Our target was a HIT domain-containing protein, with this sequence: MGTLGAGPEEEILSPVLGQAPTHFLVVPKAHISSVAGVDESNQATVGHIFTVIAKLCKELELDSYRVVSNIGDQAGQSVPHLHFHVLSGRDMTWPPG

The binder started out as: SNSSSSSSNDLLIILANAGSEEEAKKIVEIVKELIEEEKKEGKKPDAYDVDFEDGKVVIRPSNPDDDLEKAVKNMKEKLSQ

Co-folded model of the target and the binder:
């Protein structure tokens, strides 16, 4: 009969490195309006942003995170300067939004 | 199109809602290491200022232009929720 191994989860782990949700922004100094403004003249800056995200998350021991950048009013962009949200510290839902 | 050097434009700003002073200090150390790596690669990042308030970390160039400073303030307020 039953092989139910679902006991109560005894793992009460407060995120040691952050609050929930952990949230930071990585922003280029150069004015790029959004991802829609990326082209060959500024793509290296975007690559650098993602390198920084990966290094930060590794050093902060964030094993799971979501990277978000909004383009346009309907997607929730309220600051017309490219920025990437990094969100971590709890379950991230699907669908987003 | 060219991959023009963006030595002054490769500087990044980190805005973080850190859960503790320990996490905030770790973020600052990581960013300082990134800046030093850029200098070793021949890039010329601006001098940086670090701001700590209420668990927030802002790492920005010492001489931001007005538009960048305004964008940073708006983003910082969003992190405060």
């Amino acid at each position: 009969m039953g092989t139910l191994g679902a006991g109560p989860e005894e793992e009460i782990l407060s995120p040691v490195l952050g609050q929930a949700p952990t949230h930071f922004l990585v922003v280029p100094k150069a004015h790029i309006s959004s991802v829609a403004g990326v082209d060959e003249s500024n793509q290296a800056t975007v690559g650098h942003i993602f390198t920084v995200i990966a290094k930060l998350c590794k050093e902060l021991e964030l094993d799971s995170y979501r990277v978000v950048s909004n383009i346009g009013d309907q997607a929730g962009q309220s600051v017309p300067h490219l920025h990437f949200h990094v969100l971590s510290g709890r379950d991230m839902t699907w669908p987003p939004g | 199109s060219n991959s023009s050097s963006s030595s002054s434009n490769d500087l990044l700003i980190i805005l973080a809602n850190a859960g503790s002073e320990e996490e905030a200090k770790k973020i600052v150390e990581i960013v300082k290491e990134l800046i030093e790596e850029e200098k070793k690669e021949g890039k010329k990042p601006d001098a940086y200022d670090v701001d700590f308030e209420d668990g927030k970390v802002v790492i920005r160039p010492s001489n931001p232009d007005d538009d960048l400073e305004k964008a940073v303030k708006n983003m910082k307020e969003k992190l405060s929720q």

Every structure and outcome here was predicted by computation, and none was measured.

In this model, the binder changes D10G and D67E appeared to leave it better at binding the target. In the binder's second helix, D67 had made no lasting contact, whereas E67 hydrogen-bonded to target H31 and H81, plausibly thanks to its longer reach. Loop position 10 only grazed the target either way. Both changes were kept, and neither could claim the credit alone.

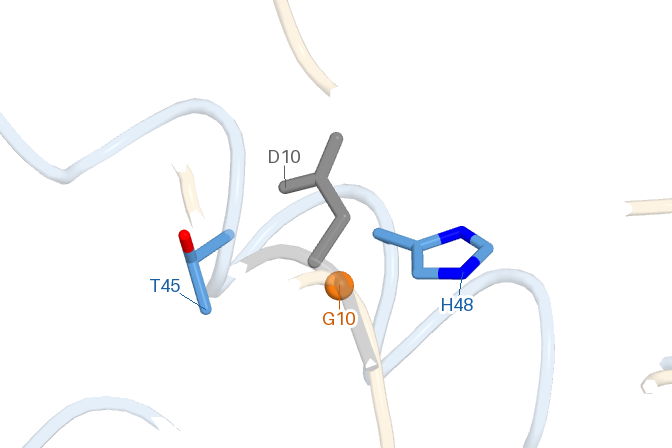
D10G near target T45 and H48, with the old side chain gray, the new one orange and target residues blue. The close-ups each come from a single predicted structure, whose polar contacts are dashed; some don't hold up in repeat predictions, and the text doesn't count them.

The predicted outcome of L15Y, L68Q and K78H was a loss of binding against the best design so far. Binder Y15 kept its backbone bond to target L25, and H78 gained contacts with target V79 and H85. But Q68 gave up leucine's packing against target K29, and binder E67 lost its bond to target H81. Those losses may have outweighed the gains, and the variant was dropped.

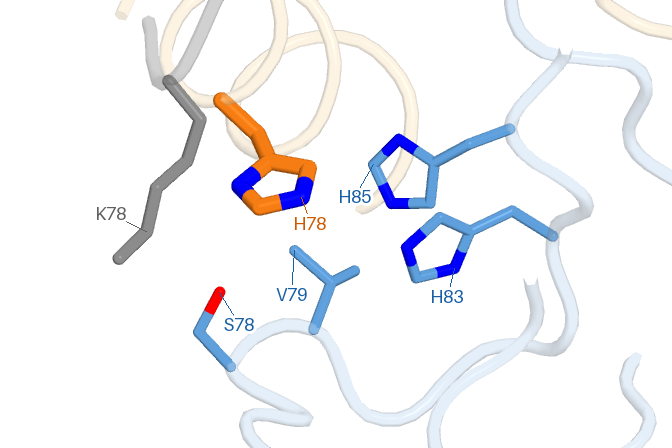
K78H among target S78, V79, H83 and H85.

Let's talk about L15K and A16L. They hurt predicted binding and were discarded. In the binder's first strand, L16 gained contacts with target H23 and L25, but K15 lost the backbone hydrogen bond to target L25, and the binder shifted. Disturbed pairing between the two proteins' strands was a plausible cause.

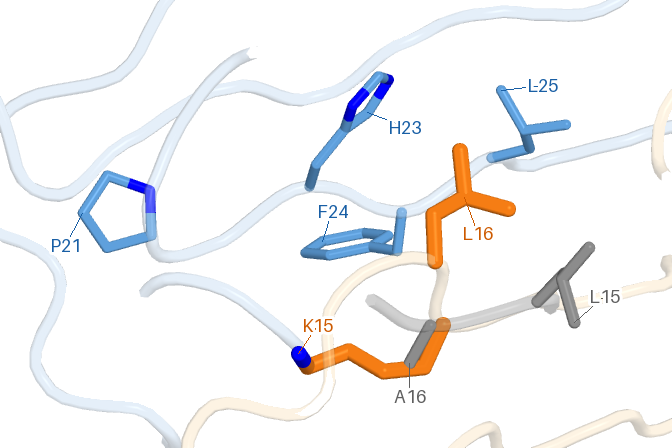
A16L and L15K beside target P21, H23, F24 and L25, with the old binder laid onto the new pose.

For A18S, E38K and A71P, the prediction was that binding worsened greatly, so none was kept. Binder S18 still only brushed target P21, and K38 gained a hydrogen bond to target H48. Binder P71 stayed against target H81, but proline may have distorted the second helix, where E67 lost contacts. The salt bridge from binder D46 to target K29 also disappeared.

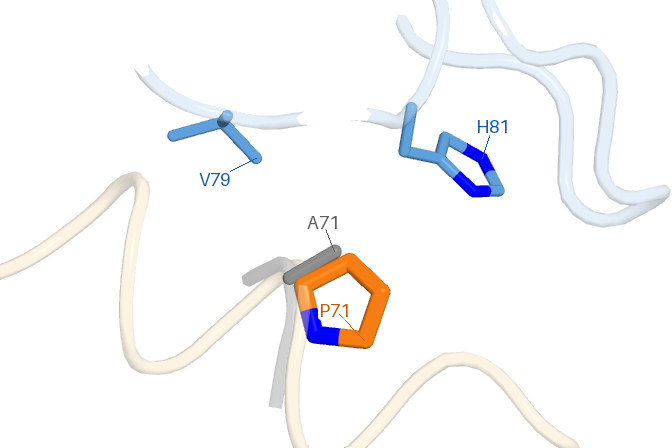
A71P beside target V79 and H81.

Carrying G10D, N17I and E67D, the binder was predicted to bind less well than the best design so far, which stayed in place. The pose moved, binder D10 hydrogen-bonded to target T45, and I17 retained the backbone bond to target H23. The shorter D67 let go of target H31 and H81, which fitted the idea that reach mattered there.

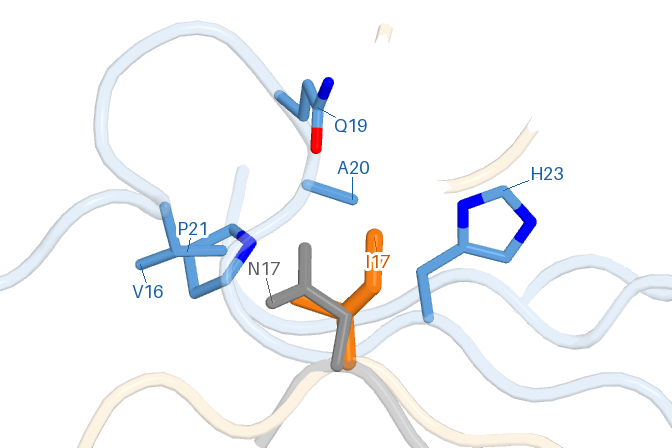
N17I near target V16, Q19, A20, P21 and H23.

In the model, K78I appeared to make the binder better at binding, and it was carried forward. The lysine in the second helix had only skimmed target S78. Isoleucine settled against target V79, suggesting that a branched hydrocarbon suited this nonpolar neighbor. The pose also adjusted, bringing binder A16 against target F24 and binder E38 into a hydrogen bond with target H48.

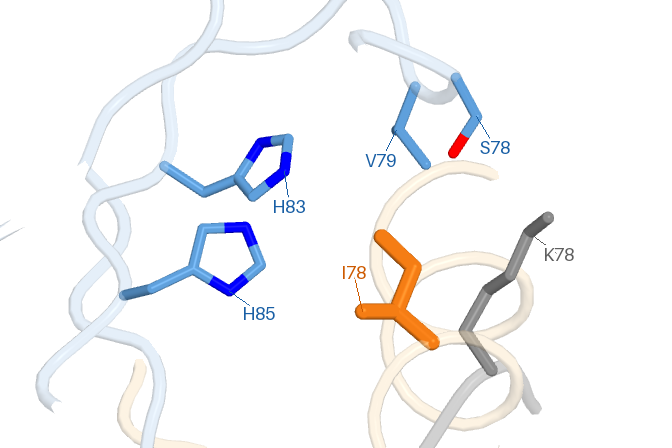
K78I among target S78, V79, H83 and H85.

The computed outcome of L34V, I78H and Q81S was weaker binding, and they were set aside. In the binder's first helix, the smaller V34 kept target K55 but lost V52, while nearby E37 lost its salt bridge. Binder H78 traded packing against target V79 for a hydrogen bond to S78, and position 81 stayed out of contact. Reduced hydrophobic contact may have been the cost.

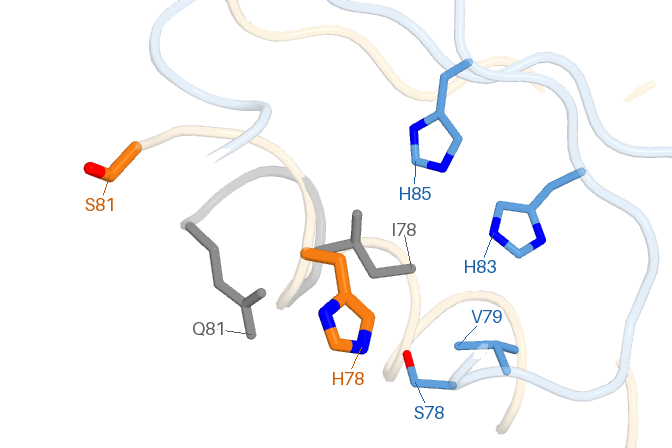
I78H and Q81S with target S78, V79, H83 and H85.

Now consider L12P and P64I. They helped predicted binding, and both loop changes were kept. Binder P12 rested against target V26, I49 and V52, without leucine's additional contacts to P28 and H48. Position 64 had no stable contact before or after. Proline may have stiffened its loop, but the contacts did not explain the gain.

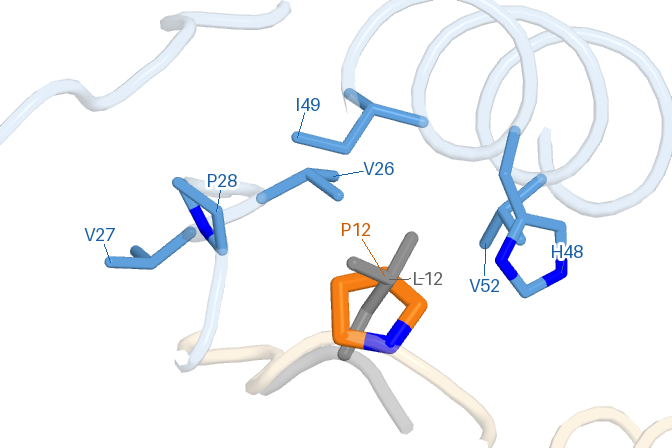
L12P with target V26, V27, P28, H48, I49 and V52.

With E37P, modelled binding worsened, and the glutamate stayed. Binder E37 had formed a salt bridge with target K55, and proline offered nothing in its place. Proline may also have bent the first helix, since the losses spread to the binder's first strand, including its backbone bond to target H23.

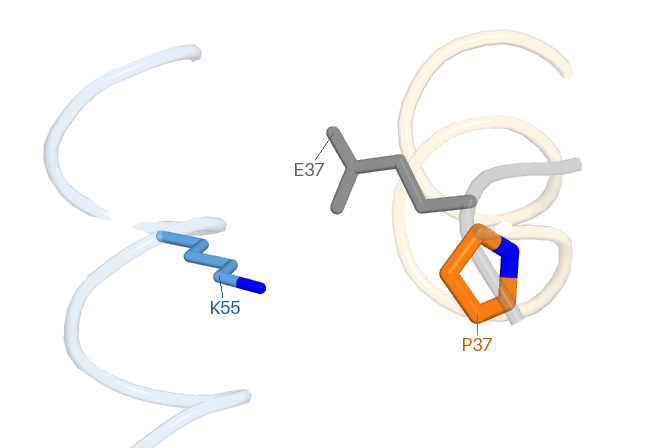
E37P beside target K55.

Carrying G19L, I30W and P61E, the binder was severely impaired in predicted binding, and the variant was discarded. Binder L19 hardly met the target, while E61 gained a salt bridge to target K29. In the first helix, I30 had lain against target E59 and L60, but W30 met V52, K55 and L56 instead. Its bulk may have crowded binder L34, which lost contact with target L56.

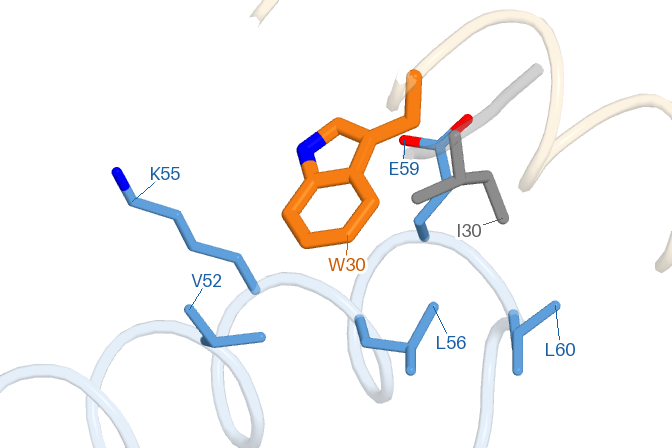
I30W with target V52, K55, L56, E59 and L60.

In this model, N17K, E41A and P45V appeared to improve binding, and all three joined the best design so far. Binder K17 made the same backbone bond to target H23 as asparagine had. Position 41, in the first helix, and position 45, in a loop, had no lasting target contact either way. The contacts left this gain unexplained.

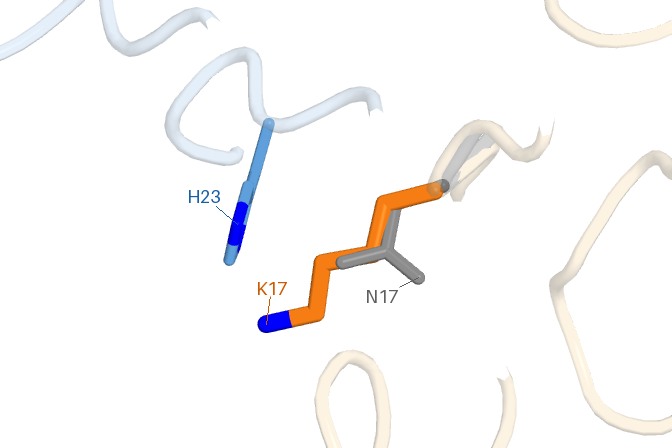
N17K beside target H23.

The predicted result of G10L and E38D was a loss of binding, so neither stayed. Binder L10 gained a backbone hydrogen bond to target H48, but D38, probably too short, lost glutamate's bond to that same histidine. Binder N9 and I13 also released target K29, hinting that the loop had suffered without its glycine.

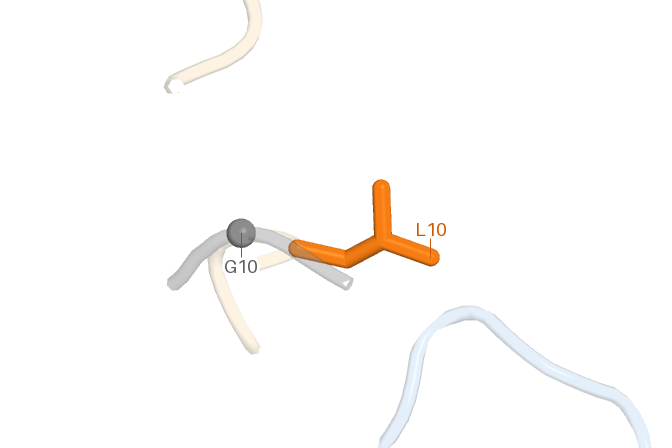
G10L with the old binder laid onto the new pose, and no target residue close enough to draw.

Let's turn to G10S, K17I and E67N. They hurt predicted binding badly and were dropped. Binder positions 10 and 17 kept their own contacts, though N9 and I13 again lost target K29. Binder N67, shorter and uncharged, lost the bonds to target H31 and H81. That again pointed to glutamate at 67, without isolating it.

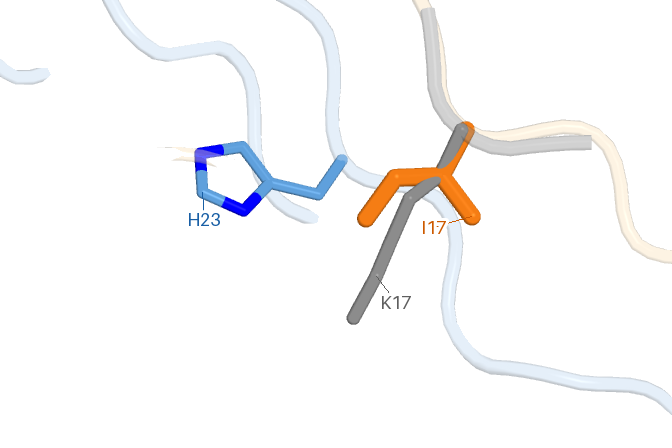
K17I beside target H23.

As for S8E and L34I, computed binding held about level, and the best design so far stood. Binder loop position 8 remained out of contact, and I34 lay against target K55 and L56 just as leucine had. An equally large hydrophobic side chain seemed acceptable. Binder N9 and I13 lost target K29 here too, so those losses alone probably did not explain the earlier setbacks.

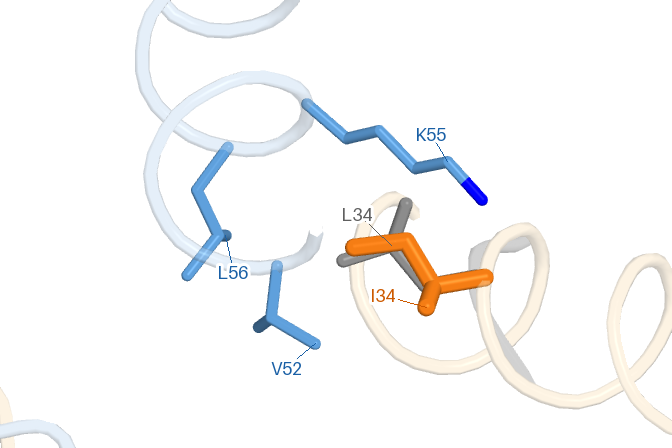
L34I with target V52, K55 and L56.

Carrying L11Y and P61T, the binder was essentially unchanged in predicted binding, and the pair was not adopted. Binder Y11 took over leucine's contact with target V52, and T61, in the third strand, added a hydrogen bond to target K29. Meanwhile, binder E37 lost its salt bridge to target K55, so gains and losses may have cancelled.

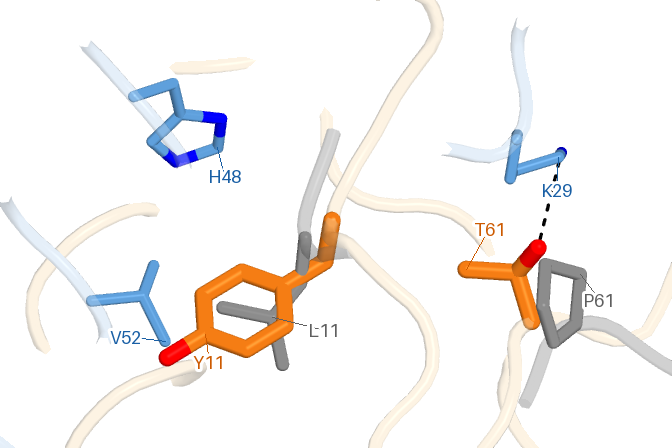
L11Y and P61T with target K29, H48 and V52.

In the model, I13D appeared to leave the binder far worse at binding, and isoleucine was retained. This first-strand position kept its backbone bond to target V27 but stopped leaning on K29. Binder L34 and L68 also lost target L56 and H81, respectively. Despite the nearby lysine, the site seemed to prefer hydrocarbon, perhaps because partly burying a charge is costly.

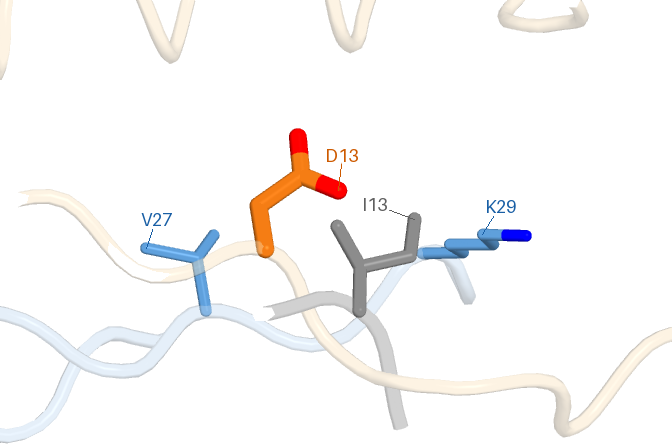
I13D beside target V27 and K29.

The predicted outcome of N74K and L79Y was a large loss of binding, and both were rejected. In the second helix, K74 still met target V79, and Y79 still met target H23 and L25. Elsewhere, contacts with target K29 and I49 slipped. Added charge or bulk may have strained the fit, but the contacts did not account for so large a drop.

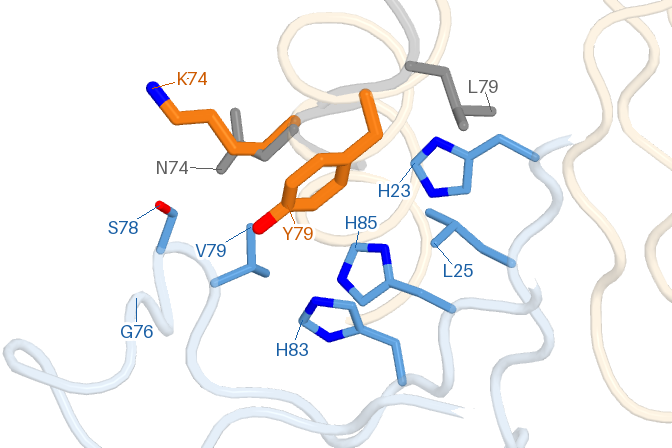
L79Y and N74K with target residues including H23, L25 and V79.

The best design overall carried D10G, L12P, N17K, E41A, P45V, P64I, D67E and K78I. It was predicted to bind far better than the start, with a confidently modelled interface. Its sequence was: SNSSSSSSNGLPIILAKAGSEEEAKKIVEIVKELIEEEKKAGKKVDAYDVDFEDGKVVIRPSNIDDELEKAVKNMKEILSQ

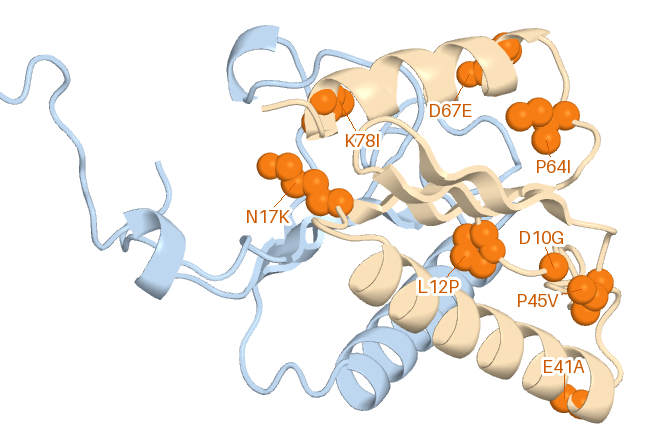
The whole final complex, with the target pale blue, the binder pale orange and side chains that differ from the start as orange spheres.

So what did this target want? The predictions favored a binder strand whose backbone, at positions 13, 15 and 17, paired with target V27, L25 and H23, with hydrophobic side chains at 13 and 15. Around it, they favored nonpolar side chains of moderate size: binder P12 against target V26, I49 and V52; I30 and either leucine or isoleucine at 34 along the target's helix; and M75, I78 and L79 over the patch around target L25 and V79.

Among polar contacts, the predictions favored the reach of glutamate, with binder E37 meeting target K55, E38 meeting H48, and E67 meeting H31 and H81. Binder D46 added a salt bridge to target K29. The evidence was clearest for binder I13, E37 and I78, where single changes were tested.

The things to avoid, by these predictions, were an acid at binder position 13 and proline at 37. Less certainly, because the changes came in groups, they disfavored proline at 71, lysine at 15, shorter side chains at 38 and 67, and bulky aromatics at 30 and 79.